# Substitutions in a minibinder against the sorbose-specific PTS EIIB component

The target was the PTS system sorbose-specific EIIB component from the Terrabacteria group.

Target sequence: MSVVMARIDNRLLHGIIVTQWAPVSGATRVMVIDDKVAGDEVLKSTMRMARPAGMAVSIISEETALKNFAAGKYDREKVFVIAKEPETMLHLVESGIELPSLIVGGSLVKEGGVQLTQRAYASAENVQSYKALIAHGVKVTAQFVPADKPVSVADLI

Starting binder sequence: DEEVLVKIKYSPNGKKTKLILEVLPEFDLPERVIRIFEYILDLYIDSGDDFTISIRKSDDSIRISVIFNGEETSLRYNLKNKKLEFEED

Computed backbone of the complex, before any changes:
């Protein structure tokens, strides 16, 4: 199993990832999966500056991530995956990637959405993706920093 | 020779956290460099630890550097072709 931690975060790779989540992940690689950032040289290059000490960084599209996992590129690595939307994580799971758990850290407020925590919302589409992930056996929790008490997302949707 | 244009040390202290951003007005920074600098600040501001950001200029480039947890990471803006240059994965 190459994925050791997965997190939903609308800011992707930023300070609390570097200082709090990466150190407790056990990962050797942090992987940001985001088509917009992967295709924007300014955002991509700038985000790499937030590389956690001693870890490799990938900032890649979903298509590239799926291709690389299928090719076994990360089979001997421990990967911390970060994406903005649960749909990205669902696509990984549907492709056969094992994802034992998913942490919902932060998301933008969306009209008509369900609030999961003070910092995390789920649109109706997000809720369907979280339900599908749970049905695949993924444990989905909401938690902003490791010191927070995790909340089961199944209880909130 | 690189000329230091901006150097900011950010020190969160639990009771008072100050972000001091001063760009010396006599230096003509490209807007793209200013936006990158602001984006880097946003990436590190919630880290909870000290960091230093500097902007240095040479004849052909602007270097933006971050020092965090004893490690330095830099990216370079090439003034001739206006492209960012960064280390490969």

All structures and binding outcomes described here were predicted by computation rather than measured.

## Mutant 1

With phenylalanine in place of Tyr44 in the binder's first helix, predicted binding was much stronger than for the starting design. The starting design had no reliable bound position, whereas Phe44 settled against target Met49 and Ala50. Removing the hydroxyl probably suited this nonpolar patch, where a buried polar group would lack a partner. The substitution was kept.

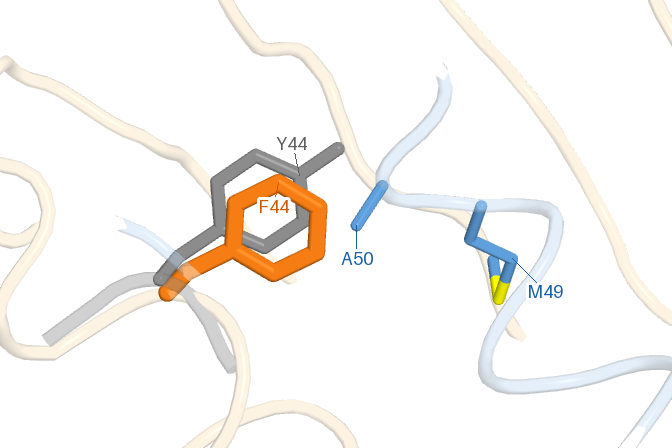
Phenylalanine (orange) in place of Tyr44 (gray), with target Met49 and Ala50 (blue). The close-ups each come from a single predicted structure, whose polar contacts are dashed; some don't hold up in repeat predictions, and the text doesn't count them.

## Mutant 2

The mutant with glutamate in place of Asp42 (first helix) and alanine in place of Glu85 (sixth strand) was predicted to be an improved binder. Position 42 kept its backbone hydrogen bond to target Arg11, and position 85 made no lasting target contact in either form. Binder Glu71 lost a salt bridge to target Arg51. These contacts did not explain the gain, and neither substitution was tested alone. Both were carried forward.

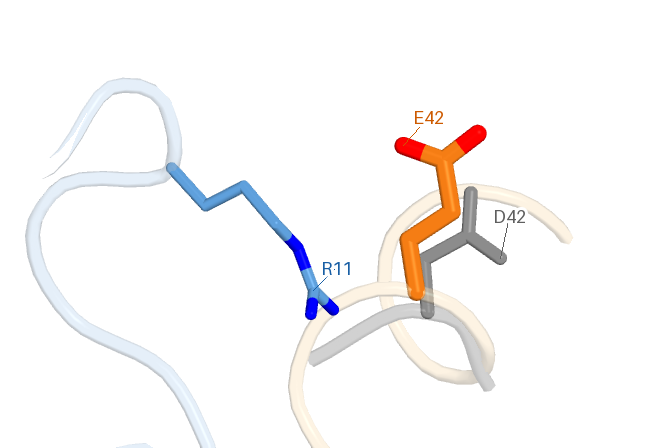
Glutamate in place of Asp42, with target Arg11.

## Mutant 3

The mutant carrying glutamine in place of Leu43, in the first helix, was expected to bind far less avidly than the best design so far. Leu43 had rested against target His14 and Thr46 and formed a backbone-to-backbone hydrogen bond with Gly15. With glutamine, the binder could no longer be placed reliably, suggesting that this site needed a hydrophobic side chain. Leucine was retained.

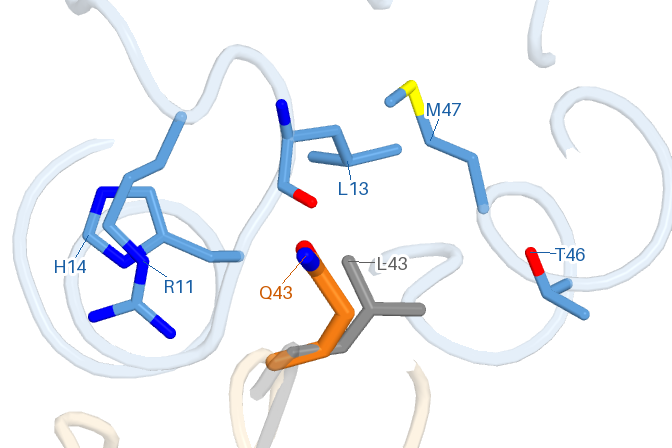
Glutamine in place of Leu43, with target Arg11, Leu13, His14, Thr46 and Met47.

## Mutant 4

With glutamate in place of Tyr39 in the first helix, modelled binding was weaker than for the best design so far. The tyrosine had covered target Leu43, Thr46 and Met47. Glutamate no longer reached Met47, although binder Ile36 and Ile40 gained contact with target Thr46. A charge on this largely nonpolar surface was the likely cost, and tyrosine stayed.

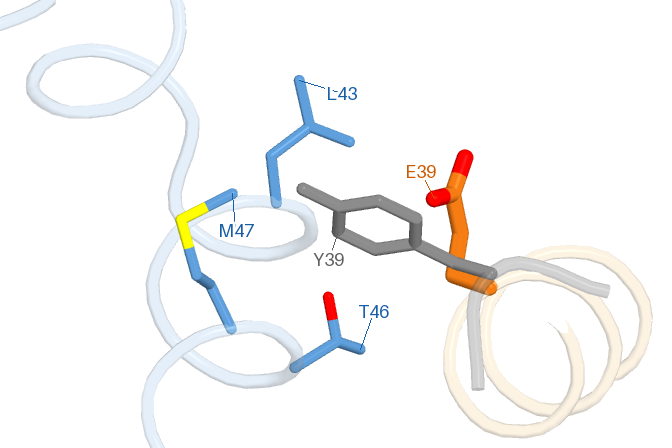
Glutamate in place of Tyr39, with target Leu43, Thr46 and Met47.

## Mutant 5

Lysine in place of Leu41, in the first helix, gave an improved binder in the predictions. Neither side chain touched the target consistently. Elsewhere, binder Thr73 came to lie against target Met49, while binder Leu43 lost contact with target His14. The benefit was presumably indirect, perhaps because lysine suited a position away from the interface. Lys41 was adopted.

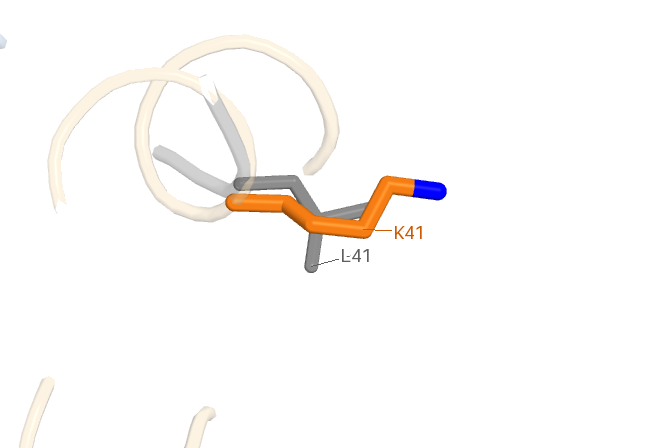
Lysine in place of Leu41, with no target residue near enough to be drawn.

## Mutant 6

The mutant with tyrosine in place of Phe86, on the sixth strand, was expected to bind about as avidly as the best design so far. Both rings lay against target Arg48 and Met49, so the added hydroxyl appeared to matter little. Phenylalanine was retained.

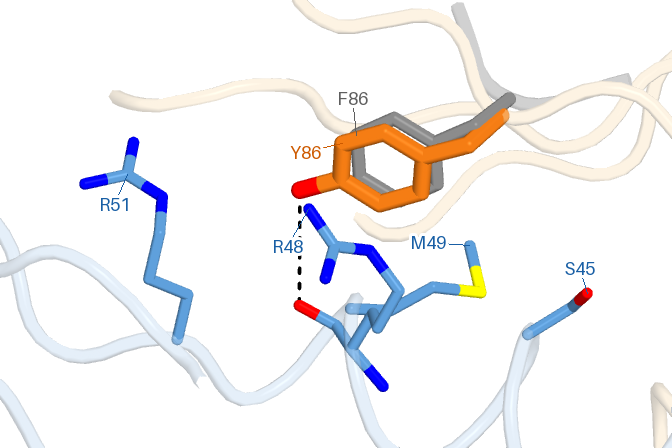
Tyrosine in place of Phe86, with target Ser45, Arg48, Met49 and Arg51.

## Mutant 7

With valine in place of Leu75 on the fifth strand, predicted binding was about the same as for the best design so far. The shorter side chain still met target Ser45 and Met49 but not Thr46, and binder Thr73 lost its packing against target Met49. Those contacts seemed dispensable here. The substitution was not kept.

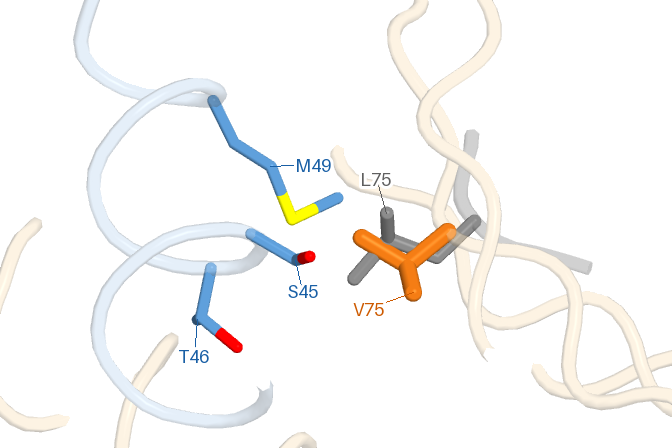
Valine in place of Leu75, with target Ser45, Thr46 and Met49.

## Mutant 8

This mutant had isoleucine in place of Leu43, arginine in place of Glu71 (fifth strand), isoleucine in place of Leu84 (sixth strand) and tyrosine in place of Phe86. It was predicted to be an improved binder.

Ile43 preserved the contacts with target Gly15 and Thr46, added packing against His14 and Met47, and gained a backbone hydrogen bond to Arg11. Glu71 had only grazed target Ala53, whereas Arg71 packed against it and hydrogen-bonded to the backbone of Arg51, despite the nearby like charge. Ile84 kept the backbone hydrogen bond to target Glu41 and the contact with Val42, but no longer packed against Glu41. Tyr86 lay where phenylalanine had.

Binder Ile45 gained a backbone hydrogen bond to target Arg11, and binder Ser47 and Phe68 engaged target Gly15. Meanwhile, binder Asp46 released target Arg11 and His14, and binder Phe44 left target Met49. A closer fit around position 43 may have helped, but no single substitution could be credited. All four were carried forward.

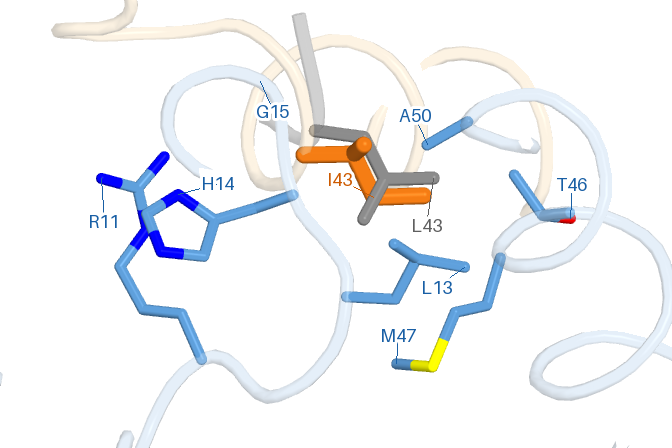
Isoleucine in place of Leu43, with nearby target residues including Arg11, His14, Gly15, Thr46 and Met47.

## Mutant 9

The mutant combining aspartate in place of Tyr39, glutamate in place of Arg71, serine in place of Thr73 (fifth strand) and valine in place of Leu75 was expected to bind less avidly than the best design so far. Asp39 lost target Leu43 and Met47, and Val75 lost target Thr46. Ser73 only brushed target Met49, giving up threonine's packing and hydrogen bond to its backbone. Glu71 formed a salt bridge with target Arg51, which did not rescue the combination. The acid at position 39 was a plausible contributor, given mutant 4, but was not isolated. None was kept.

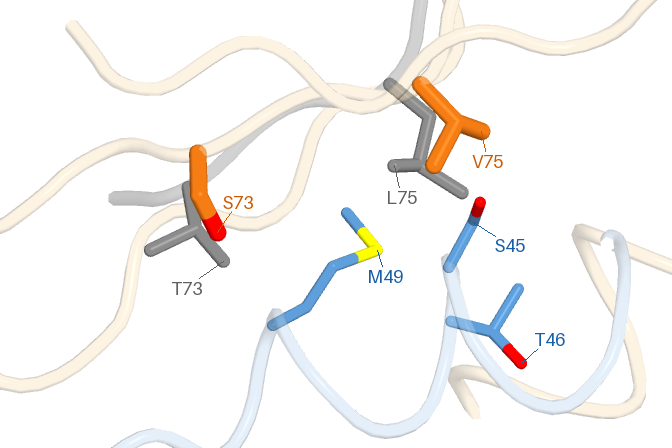
Valine in place of Leu75 and serine in place of Thr73, with target Ser45, Thr46 and Met49.

## Mutant 10

With threonine in place of Ser74 on the fifth strand, computed binding was much the same as for the best design so far. Either residue only skimmed target Met49. Binder Thr73 lost its hydrogen bond to the backbone of that methionine, apparently at little cost. Serine remained.

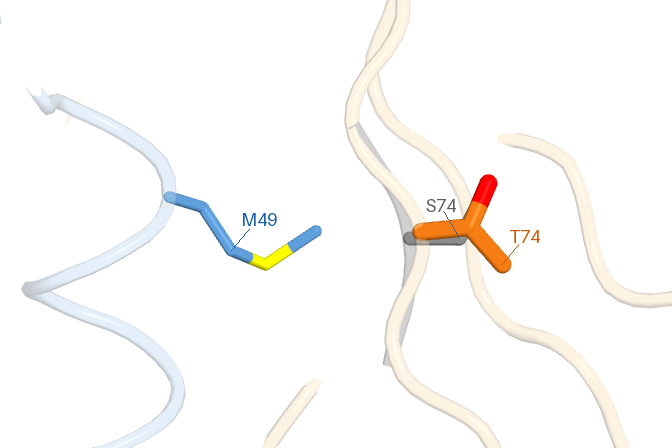
Threonine in place of Ser74, with target Met49.

## Mutant 11

Valine in place of Ile36 (first helix), together with valine in place of Leu75, gave an equivalent binder in the predictions. Position 36 stayed marginal to target Val42 and Thr46, and Val75 again lost Thr46. Binder Ile43 and Ile45 lost their backbone hydrogen bonds to target Arg11, while binder Asp46 re-engaged target Arg11 and His14, possibly in compensation. Neither substitution was kept.

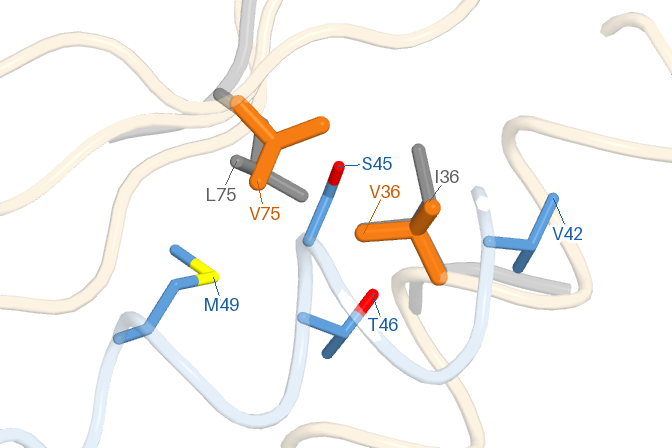
Valines in place of Leu75 and Ile36, with target Val42, Ser45, Thr46 and Met49.

## Mutant 12

The mutant with serine in place of Ile43 was expected to bind far less avidly than the best design so far. Serine preserved the backbone-to-backbone hydrogen bond with target Gly15 but lost the packing against His14, Thr46 and Met47 and the bond to Arg11. Binder Arg32 also lost its salt bridge to target Glu41. Together with the glutamine result, this suggested that the site required nonpolar bulk. Isoleucine was retained.

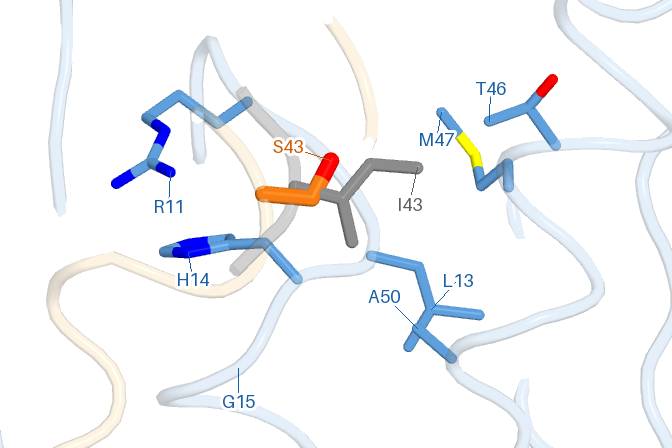
Serine in place of Ile43, with nearby target residues including Arg11, His14, Gly15, Thr46 and Met47.

## Mutant 13

With glutamine in place of Ile45, valine in place of Ile64, leucine in place of Ser65 and tryptophan in place of Thr73, predicted binding was much weaker than for the best design so far. Gln45, in the loop after the first helix, kept the backbone hydrogen bond to target Arg11. On the fourth strand, Val64 still grazed target Met49 and Leu65 lost that faint contact. Trp73 reproduced threonine's interactions with the same methionine, while binder Phe68 left target Val18. Such modest changes did not explain so large a decline, and all four substitutions were discarded.

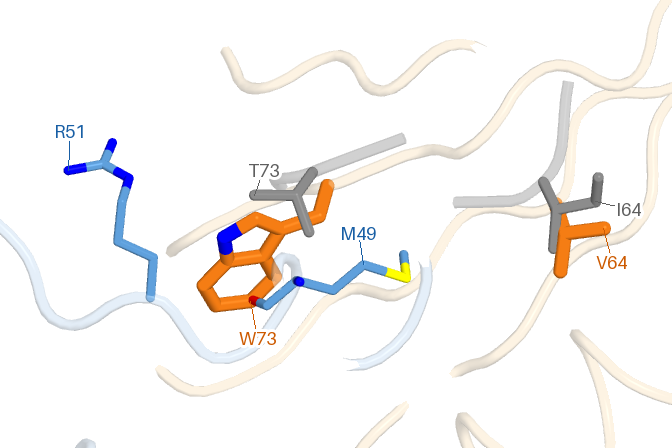
Tryptophan in place of Thr73 and valine in place of Ile64, with target Met49 and Arg51.

## Mutant 14

Leucine in place of Tyr39 was predicted to give an equivalent binder. Like glutamate earlier, leucine touched target Leu43 and Thr46 but not Met47. The differing outcomes suggested that nonpolar character mattered more than reaching Met47. Binder Asp46 again took over from Ile43 and Ile45 at target Arg11. Tyrosine was kept.

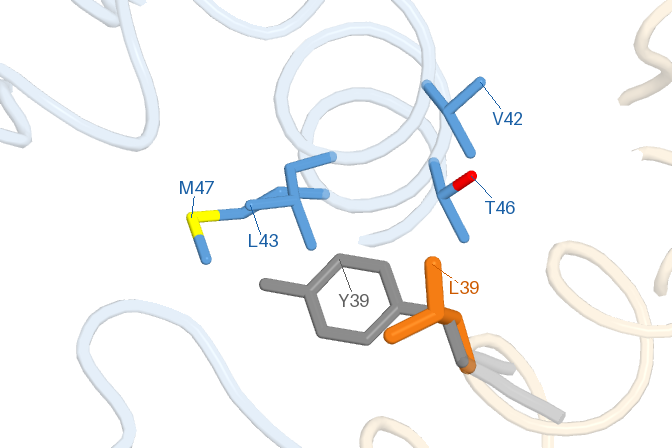
Leucine in place of Tyr39, with target Val42, Leu43, Thr46 and Met47.

## Mutant 15

The mutant with lysine in place of Ile36, histidine in place of Glu42, histidine in place of Ile43 and tyrosine in place of Arg71 was expected to bind far less avidly than the best design so far. No dependable bound arrangement emerged, so the former contacts with target Arg11, His14, Gly15 and Arg51 could not be traced. His43 was a reasonable suspect, given the other polar replacements there, but the four effects could not be separated. None was adopted.

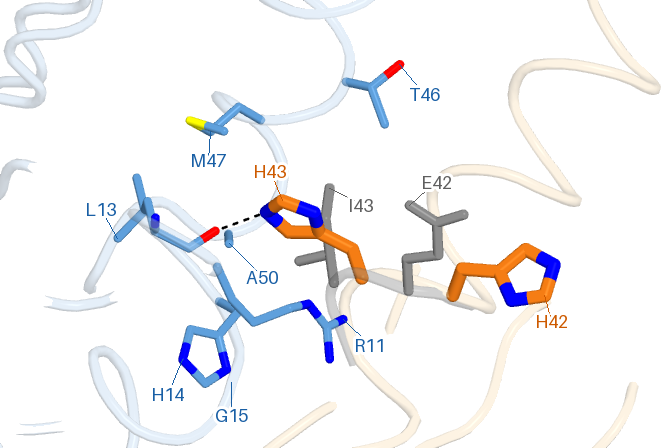
Histidines in place of Ile43 and Glu42, with nearby target residues including Arg11, His14, Gly15 and Thr46.

## Mutant 16

With serine in place of Asp60, modelled binding was about the same as for the best design so far. This loop position made no persistent target contact with either residue, which probably explained its tolerance. Aspartate remained.

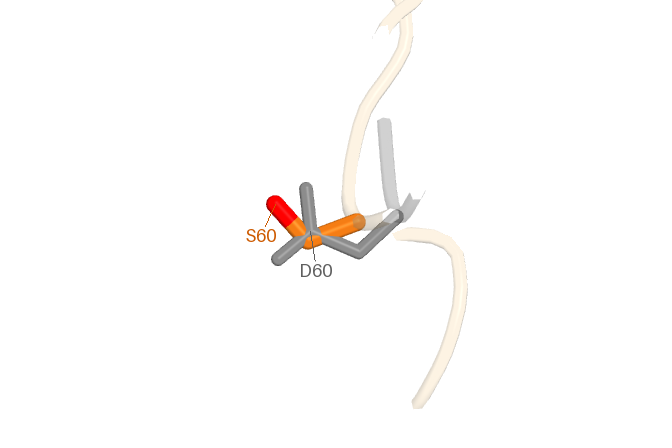
Serine in place of Asp60, with no target residue close enough to be shown.

## Mutant 17

Alanine in place of Ile40, in the first helix, gave an equivalent binder in the predictions. Isoleucine had packed against target Met49, whereas alanine merely grazed Thr46. Binder Phe44 regained contact with target Met49, perhaps making up for the missing bulk. The substitution was not carried forward.

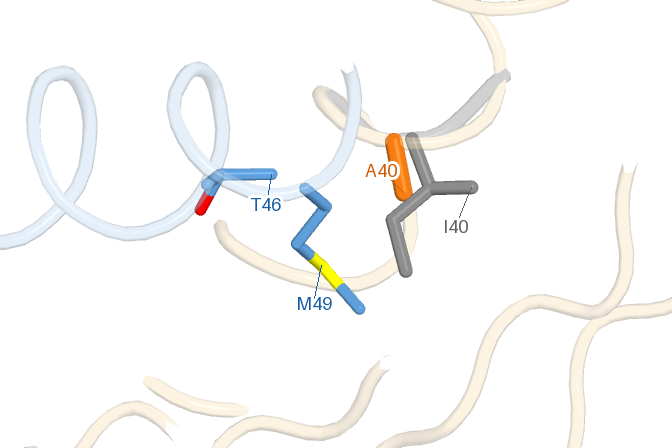
Alanine in place of Ile40, with target Thr46 and Met49.

## Mutant 18

The mutant with histidine in place of Ile40 was expected to bind far less avidly than the best design so far. Where isoleucine had rested against target Met49, histidine left the binder without a reliable position on the target. Because alanine was tolerated, the cause was probably the introduction of a bulky polar ring rather than the lost contact. Isoleucine was retained.

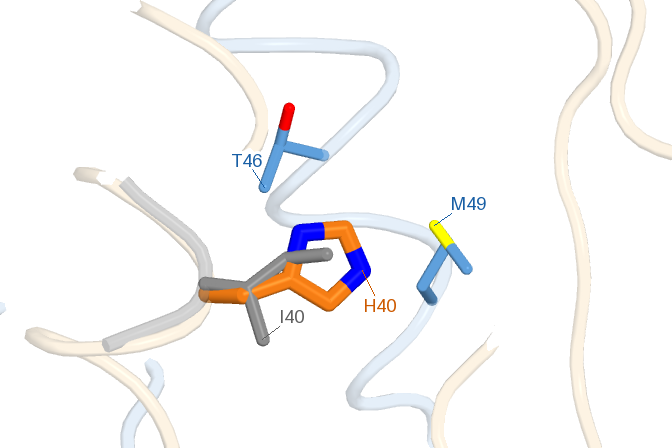
Histidine in place of Ile40, with target Thr46 and Met49.

## Final design

Mutant 8 was the best design overall, with a confidently modelled interface and far stronger predicted binding than the starting design. It differed from the start by Lys41, Glu42, Ile43, Phe44, Arg71, Ile84, Ala85 and Tyr86.

Final binder sequence: DEEVLVKIKYSPNGKKTKLILEVLPEFDLPERVIRIFEYIKEIFIDSGDDFTISIRKSDDSIRISVIFNGRETSLRYNLKNKKIAYEED

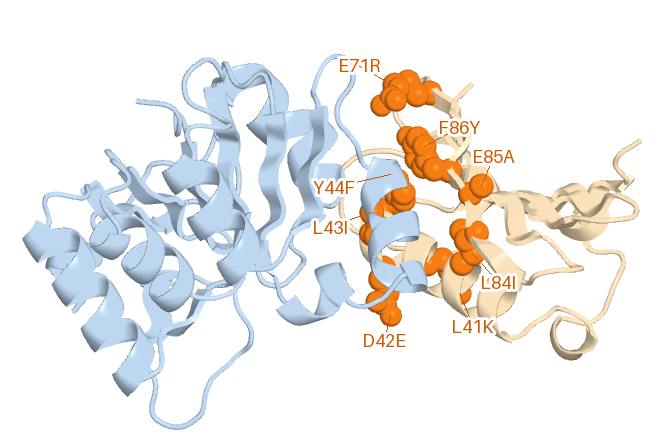
The final complex, with the target pale blue, the binder pale orange and side chains that differ from the start as orange spheres.

## What the predictions favored

The predictions favored nonpolar side chains on the binder's first helix: isoleucine or leucine at 43 against target His14 and Thr46, phenylalanine at 44 against Ala50, and tyrosine or leucine at 39 against target Leu43 and Thr46. Binder Ile40, Val66, Thr73, Leu75 and Tyr86 surrounded target Met49, with alanine tolerated at 40, valine at 75 and either aromatic residue tested at 86. Binder Phe68 covered target Gly15, Val18 and Thr19.

Around this core, binder residues 42 to 47 hydrogen-bonded to target Arg11 and Gly15, in more than one workable arrangement. Binder Arg32, Arg35 and Glu88 formed salt bridges with target Glu41, Asp40 and Arg51, respectively, although their value was not tested directly. Away from the interface, lysine was preferred to leucine at binder position 41.

The predictions disfavored polar side chains at binder position 43, tyrosine at 44, histidine at 40 and an acidic residue at 39.